# Reading an antibody interface with a DUF3253 protein

A surface rich in arginine and lysine poses a delicate chemical problem. Each charged tip needs water or a polar partner, while the long stem beneath it can rest against something nonpolar. The site on this target, a DUF3253 domain-containing protein from Dothideomycetidae, also places a glutamate and a tryptophan among its basic residues. All structures and binding effects described here are computed, and none is measured.

Target sequence: MDEGARNTVEEHLRDFLAKREPPKTLCPSEVARALSAEELNSLGHANWRDAMPSIREVAWRLRAEGVCEVMQKGNPVPQNIHLEDITGPIRLRRPT

Starting antibody Fv: VH: EVQLVQSGAEVKKPGASVKVSCKASGYTFTEYAIHWVRQAPGQGLEWIGYIFPLDGDSTYRRKFQGRVTMTADTSTSTVYMELSSLRSEDTAVYYCARGDQASETITYFAYWGQGTLVTVSS VL: DVQVTQSPSSLSASVGDRVTITCRSSQSSEESNYGNDLSWYLHKPGKAPQLLIYEASNRASGVPDRFSGSGSGTDFTLTISSLQPEDFATYYCQQLYGNVWTFGQGTKVEIK

Backbone model:
């Protein structure tokens, strides 16, 4: 994923986080579905589902920067859990 | 099995409010969003909004913003949709619906309640 | 917002006929919807809607083979290959676009 494509994903994710007031969360697919056809194409994706790994990568980077929390079943995912180790659905939230 | 059972029919006057319930069973209530969809007589289906019971995340279609409130009671596994300042055009059958994937609020509607007729008449 | 238009609004058909219903969405320059987020529902009076097709072409559990969906982008089709007596109903497409669910106006399939 090139830097321009990454920045586009980050812009969308930051916008959703800004609009979603804690303790409410958002699902990563909201971000993926906000991508335009042109944005998806520049990411090398045919559809929003193919973008989901890219969304997760950006979310984990923003988590490391303190911009968002990654949640599972209502609890923040422990900081020592890495993207490659996570299993199951996640939700995202602005830090409280 | 997943079941969504709604409250009974309501008759209201213009300007009043209505609160429709949707009791869920057969799954982990807090892990799935509940959406609301209505159908006015002679009209098609219209999405109203959703609530994610675990954290209260809710989103309403713009035309209902300010008139609709969705709440969840995890102790009874029940979602409520309250619509205020009722008008005659709010006469419709109101359905609750659930998707098929946990945590996913943005999905298609695999499970439906039986519907609740709300009639607004002067 | 996206507008979703079905064609035809109604049709008359006989048991055994092939029925085709189309669903077409408008475009928004400010939002993207990638064409697989279209579902089809069957609705009979007094019953809850029933999911038939999700993600443009996948049959929901228990839906007979005669129902198929196709299309992408802004143009989608539901085909009933051989209409059965229980298939006389109103059909709705539903597009998820910009995190908003929009239903088509419906297509009523009536017995000829």
């Amino acid at each position: 994923m090139d830097e321009g494509a990454r920045n586009t994903v980050e812009e969308h994710l930051r916008d959703f986080l800004a609009k979603r007031e804690p303790p409410k969360t958002l699902c990563p697919s909201e971000v993926a579905r906000a991508l335009s056809a042109e944005e998806l194409n520049s990411l090398g994706h045919a559809n929003w589902r193919d973008a989901m790994p890219s969304i997760r990568e950006v979310a984990w980077r923003l988590r490391a920067e303190g911009v968002c929390e990654v949640m599972q079943k209502g609890n923040p995912v422990p900081q020592n859990i890495h993207l490659e180790d996570i299993t199951g659905p996640i939700r995202l939230r602005r830090p409280t | 099995e997943v079941q969504l059972v709604q409250s009974g029919a309501e008759v209201k006057k213009p300007g009043a409010s209505v609160k429709v319930s949707c009791k869920a069973s057969g799954y982990t209530f807090t892990e799935y969003a509940i959406h609301w969809v209505r159908q006015a007589p002679g009209q098609g289906l219209e999405w109203i909004g959703y609530i994610f019971p675990l954290d209260g995340d809710s989103t309403y279609r713009r035309k209902f913003q300010g008139r609709v409130t969705m709440t969840a009671d995890t102790s009874t596994s029940t979602v409520y949709m309250e619509l205020s300042s009722l008008r005659s055009e709010d006469t419709a059958v109101y359905y609750c619906a659930r998707g098929d994937q946990a945590s996913e609020t943005i999905t298609y509607f695999a499970y439906w309640g039986q519907g609740t007729l709300v009639t607004v008449s002067s | 917002d996206v507008q979703v238009t079905q064609s035809p609004s109604s049709l008359s058909a006989s048991v055994g006929d092939r029925v085709t219903i189309t669903c077409r969405s408008s475009q928004s320059s400010e939002e993207s919807n990638y064409g697989n987020d279209l579902s089809w529902y069957l609705h009979k009076p007094g019953k809850a809607p029933q999911l038939l097709i999700y993600e443009a072409s996948n049959r929901a559990s228990g839906v007979p083979d005669r129902f198929s969906g196709s299309g992408s982008g802004t143009d989608f089709t539901l085909t009933i290959s051989s209409l059965q007596p229980e298939d006389f109903a109103t059909y709705y497409c539903q597009q998820l676009y910009g995190n908003v669910w929009t239903f088509g106006q419906g297509t009523k399939v009536e017995i000829k």

Numbering runs sequentially along each chain and follows no antibody convention. Binder residues are marked heavy or light, and residues without either word belong to the target. Each mutant is made from the baseline, the best design so far, and compared with it.

## CDR-H3 and CDR-L3 around target R33

With heavy E104V + light N99H, predicted affinity falls sharply. In the baseline, heavy E104 forms a salt bridge with target R33 and a hydrogen bond with S29, while light N99 lies against E30 and bonds to its backbone. Valine can make neither of the glutamate's side-chain interactions, which may matter. However, the mutant cannot be placed reliably on the target, so its contacts are unknown.

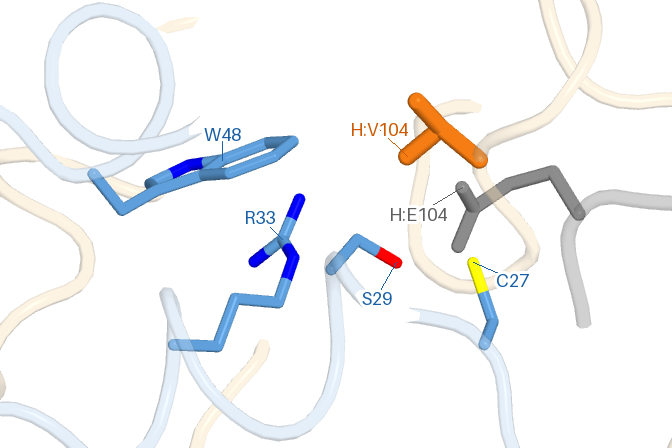
Heavy E104V is shown near target C27, S29, R33 and W48, with the old side chain gray, the new one orange and target residues blue. These views use one predicted model apiece and draw its polar contacts as dashes; only those that persist from model to model count as bonds in the text.

Heavy E104W + light N99W also comes out far behind in the prediction. Two bulky indoles replace the polar partners of target S29, E30 and R33. Lost charge and crowding are both plausible causes, but again there is no trustworthy bound arrangement to inspect.

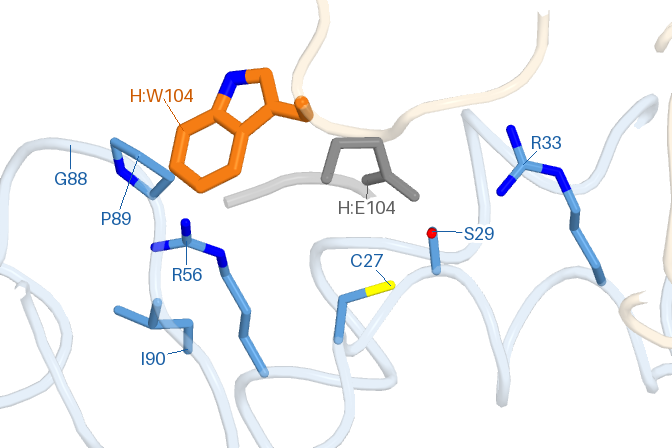
Heavy E104W, laid onto the earlier design's pose, appears with target S29, R33, R56, P89 and I90.

Light G98K is predicted to bind more tightly and becomes the baseline. The glycine only grazes target R33, and the lysine extends that faint contact along A34, L35 and S36. More happens at heavy E104, which settles against P28 and M52 and exchanges its hydrogen bond to S29 for one between the two backbones. Since the lysine makes no firm contact, its benefit may be indirect, through the seating of the loops.

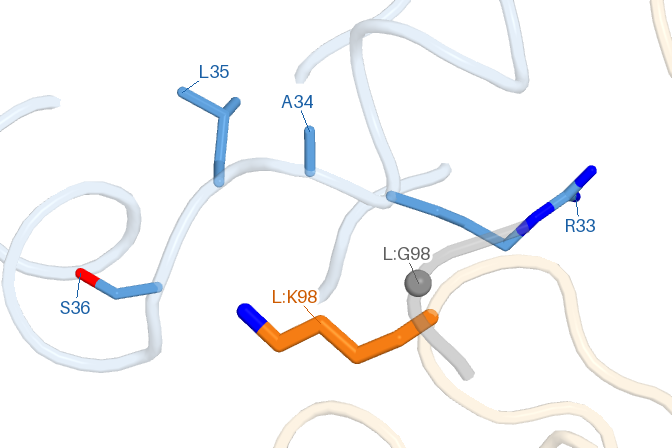
Light G98K is shown beside target R33, A34, L35 and S36.

## CDR-H2 and CDR-H3 around target R91

Heavy L54W + light K98R is expected to be a much weaker binder. The tryptophan rests on target K73 and G74 just as the leucine does, and the arginine adds a hydrogen bond to the A34 backbone. Elsewhere, heavy S103 loses its hold on R91, and heavy E104 loses its backbone bond to S29. The larger side chains may unseat CDR-H3, though neither can be singled out.

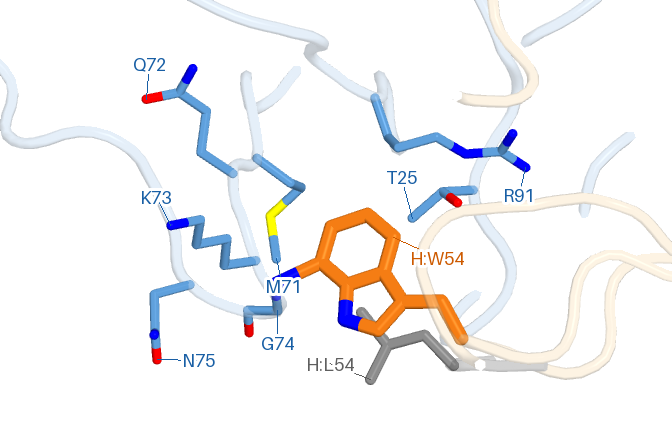
Heavy L54W is drawn with target T25, K73, G74, R91 and their neighbors.

Predicted affinity drops steeply for heavy F52L + heavy L54F. The leucine keeps the old phenylalanine's contact with target R91, while the new ring at heavy 54 leaves K73 and lies against T25, G74 and R91. Heavy S103 loses its backbone bond to R91, and heavy D57 no longer rests on R20. Moving the aromatic ring along the loop apparently does not preserve its role.

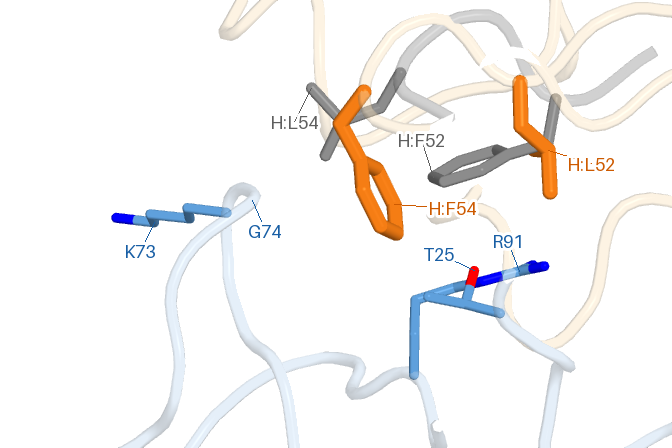
Heavy F52L + heavy L54F is shown with target T25, K73, G74 and R91.

Heavy E104K + light N99H is far inferior by the score. In the current baseline, heavy E104 nestles among target P28, M52, P89 and I90, forms a salt bridge with R56, and bonds to the backbones of S29 and I90. In the mutant the binder shifts, and the lysine lies by C27, bonded to the T25 backbone and close to the like charge of R20. The histidine keeps none of the asparagine's contacts with E30 and R33. Reversing the charge that faces R56 is a likely contributor.

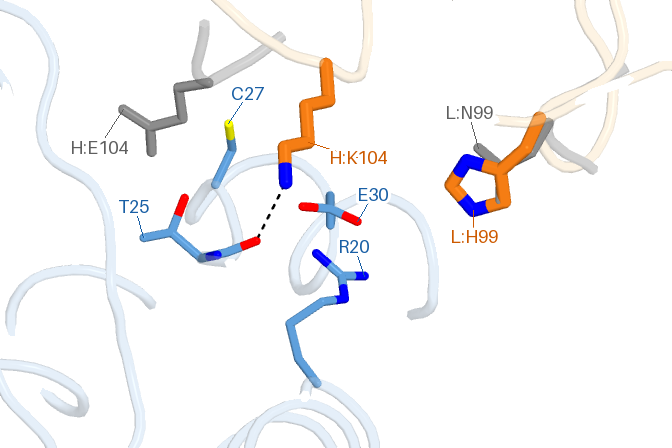
Heavy E104K + light N99H appears near target R20, T25, C27 and E30, with the old binder laid onto the new pose.

On its own, heavy F52E is predicted to bind far more weakly. The glutamate stays against target R91 and adds a salt bridge to it, as does heavy D55. But heavy D55 gives up its packing against K24 and T25, and heavy S103 loses its backbone bond to R91. An aromatic face seems to suit this arginine better than another acid in an already acidic loop. Salt bridges must also repay the cost of stripping water from both partners.

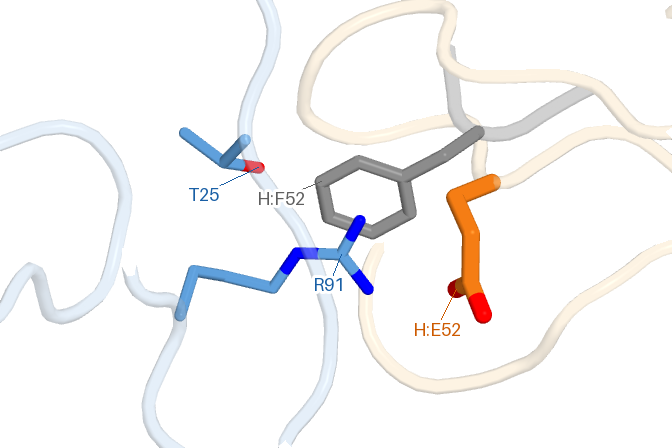
Heavy F52E is shown next to target T25 and R91.

Heavy S103D + heavy I106T comes out behind in the prediction. The serine lies against target R91 and bonds to it through its backbone, whereas the aspartate only brushes C27, P89 and R91. The isoleucine covers C27 and makes backbone hydrogen bonds to S29 and R33, while the threonine has no lasting contact. Heavy E104 also slips from P28 and its S29 bond, suggesting that its neighbors help to position it.

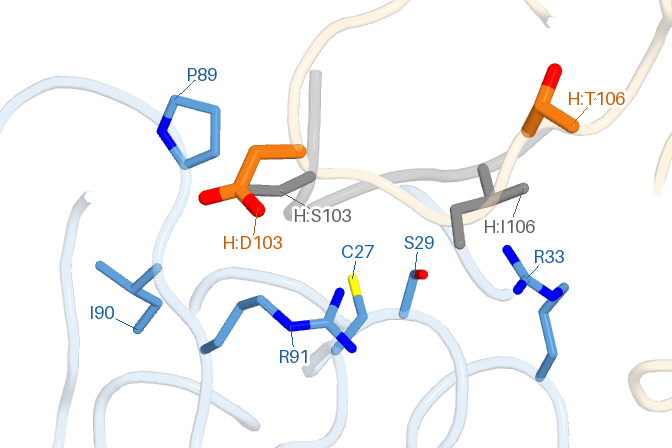
Heavy S103D + heavy I106T is drawn among target C27, S29, R33, P89, I90 and R91.

For heavy Y50F + heavy T105A, predicted affinity falls a long way. The tyrosine's marginal contact with target E30 disappears, as does the threonine's packing against W48. Heavy I106 also lets go of C27 and S29, and light D37 stops packing against W48. Each mutation removes a hydroxyl, and the pair appears to loosen contacts beyond its own positions.

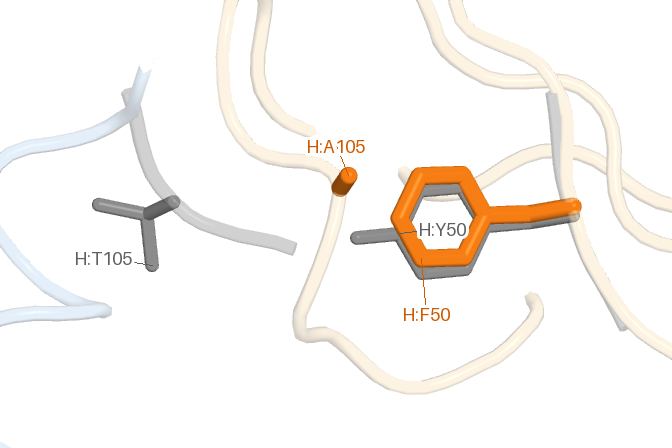
Heavy Y50F + heavy T105A is shown with the old binder laid onto the new pose and no target residue near enough to draw.

Heavy A102P + light N36R is superior by the score, and both mutations are carried forward. The proline sits against target P89, which the alanine scarcely reaches, and heavy T105 gains contact with S29. The light-chain change merely trades a glancing contact with R49 for one with N47. Proline restricts the backbone and may steady CDR-H3, but its share of the gain cannot be separated from the arginine's.

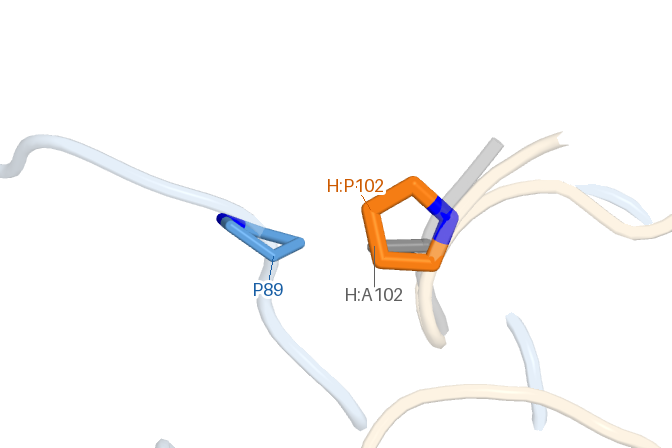
Heavy A102P is shown with target P89.

## Light-chain contacts and the CDR-H2 edge

Heavy F52M + light L96Q is expected to be a far weaker binder. The methionine hardly reaches target R91, where the phenylalanine makes a firm contact. The glutamine keeps the leucine's contact with R33 and adds a hydrogen bond. Meanwhile, heavy D55 and heavy D57 lose their packing against T25, and the latter also against R20. These losses cluster in CDR-H2, hinting that the missing ring matters.

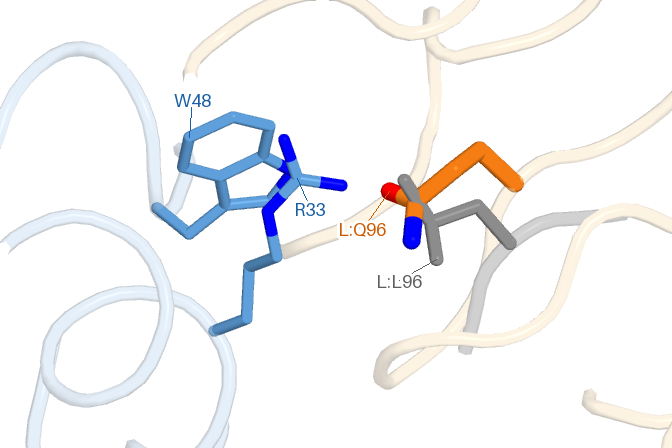
Light L96Q is drawn beside target R33 and W48.

The prediction puts heavy F52Y + light D37S behind the baseline. Tyrosine preserves the ring against target R91. Serine keeps the aspartate's hydrogen bond to W48 but loses both the packing there and the salt bridge to R49. Backbone bonds from CDR-H3 to S29 and R91 also disappear. The missing acid is a reasonable explanation, although the added hydroxyl may contribute.

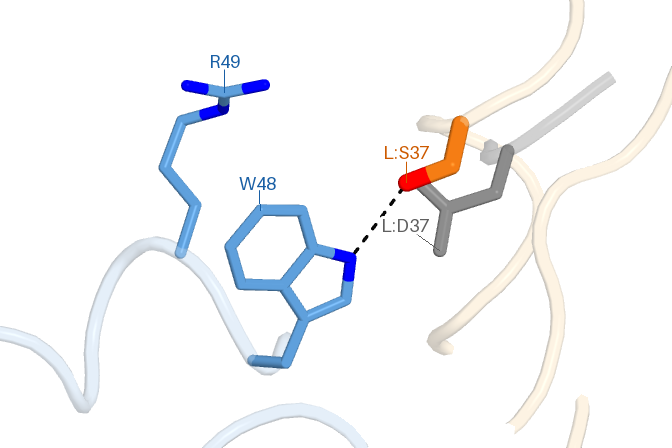
Light D37S is shown with target W48 and R49.

Predicted affinity rises with heavy D57A + light S29L, which becomes the baseline. The aspartate forms salt bridges with target R20 and R91, but it also sits near the negative charge of E30. Alanine gives up both bridges, removes that repulsion and still rests on R20, which gains a hydrogen bond from heavy T59. Light 29 has no steady target contact before or after. Relief near E30 may therefore outweigh the lost bridges, though an indirect effect of the leucine remains possible.

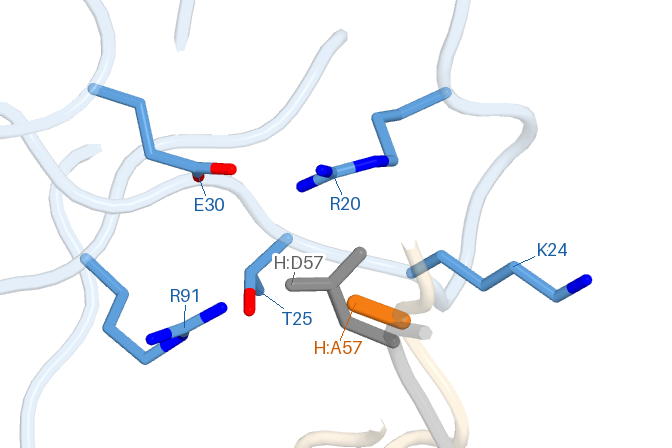
Heavy D57A appears among target R20, K24, T25, E30 and R91.

Light E55A + light L96F is predicted to bind much more weakly. Alanine removes the glutamate's salt bridge to target R49. Phenylalanine retains the leucine's contact with R33 and also reaches W48, but light N99 stops packing against E30 and heavy E104 against P28. The lost charge pair, extra bulk in the middle of the site, or both could be responsible.

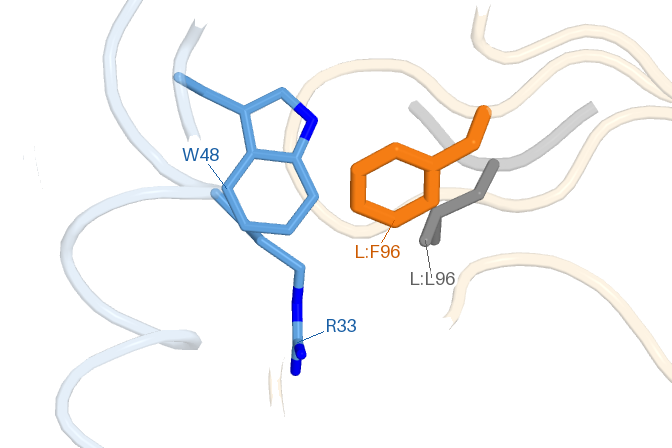
Light L96F is shown near target R33 and W48.

Light A56V leaves predicted affinity essentially unchanged and is not kept. Neither alanine nor valine makes a persistent target contact, which fits the neutral result. A new contact between light E31 and target A37 brings no evident benefit.

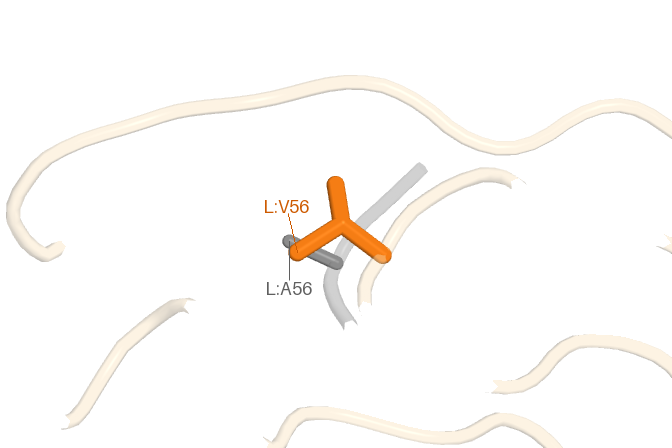
Light A56V is shown with no target residue close enough to draw.

Heavy A57Y is inferior by the score. The tyrosine keeps the alanine's contact with target R20, adds a hydrogen bond to it and reaches K24. However, heavy T59 loses its own bond to R20, and heavy Y50 loses one to E30. The heavy T59 bond is absent with both aspartate and tyrosine at heavy 57, suggesting that a small side chain leaves room for its neighbors to engage.

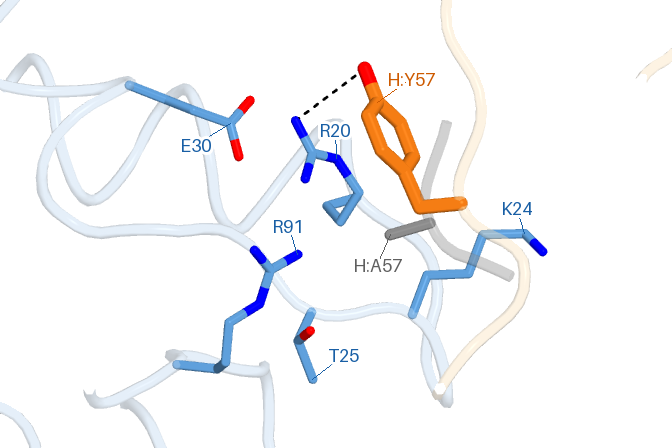
Heavy A57Y is drawn with target R20, K24, T25, E30 and R91.

Heavy L54H + light N99H comes out far behind in the prediction. At heavy 54, contact moves from target K73 to G74. At light 99, histidine lies against E30 and R33 but lacks the asparagine's hydrogen bonds to them. The bonds from heavy Y50 to E30 and from heavy T59 to R20 vanish too. Histidine may be unable to reproduce the amide's geometry, although light N99H is never tested alone.

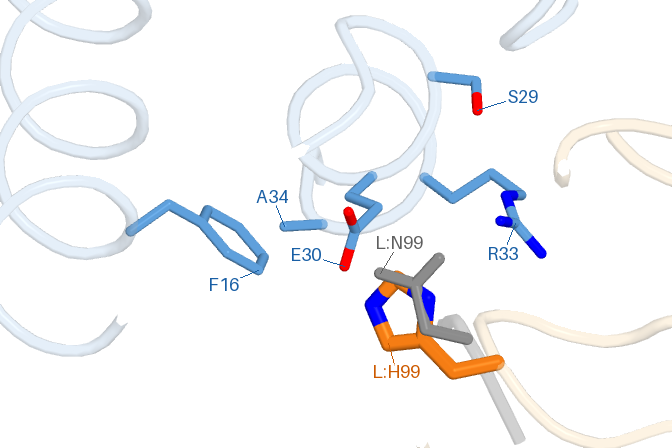
Light N99H is shown among target F16, S29, E30, R33 and A34.

## The whole interface

The best design overall carries heavy D57A + heavy A102P + light S29L + light N36R + light G98K. It is predicted to bind far more tightly than the start, and its interface is modelled with confidence.

Final sequence: VH: EVQLVQSGAEVKKPGASVKVSCKASGYTFTEYAIHWVRQAPGQGLEWIGYIFPLDGASTYRRKFQGRVTMTADTSTSTVYMELSSLRSEDTAVYYCARGDQPSETITYFAYWGQGTLVTVSS VL: DVQVTQSPSSLSASVGDRVTITCRSSQSLEESNYGRDLSWYLHKPGKAPQLLIYEASNRASGVPDRFSGSGSGTDFTLTISSLQPEDFATYYCQQLYKNVWTFGQGTKVEIK

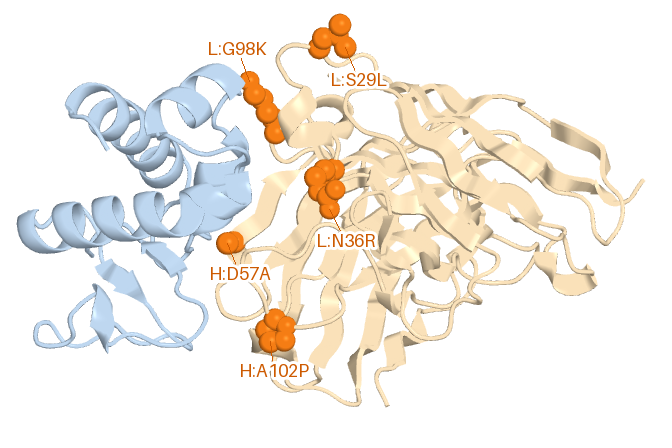
The whole final complex shows the target in pale blue and the binder in pale orange, with side chains that differ from the start as orange spheres.

The predictions favor acids at particular places: heavy E104 tucked in opposite target R56, and light D37 and light E55 facing R49. They favor phenylalanine at heavy 52 against R91, and leucines at heavy 54 and light 96 against K73 and R33. Neutral polar groups complete the fit, with light N99 bonding to E30 and R33, heavy Y50 to E30, and heavy T59 to R20, while heavy T105 rests on W48.

Around these contacts, the preferred design has a small residue at heavy 57, proline at heavy 102 and lysine at light 98. Most of these preferences come from paired mutations, so the evidence is most direct at heavy 52, heavy 57 and light 98.

The computed results argue against replacing heavy E104 or light N99, putting rings at heavy 54 or heavy 57, and adding an acid simply because an arginine is nearby. On this target, a new local contact is seldom predicted to help when it disturbs the packing and hydrogen bonds around it.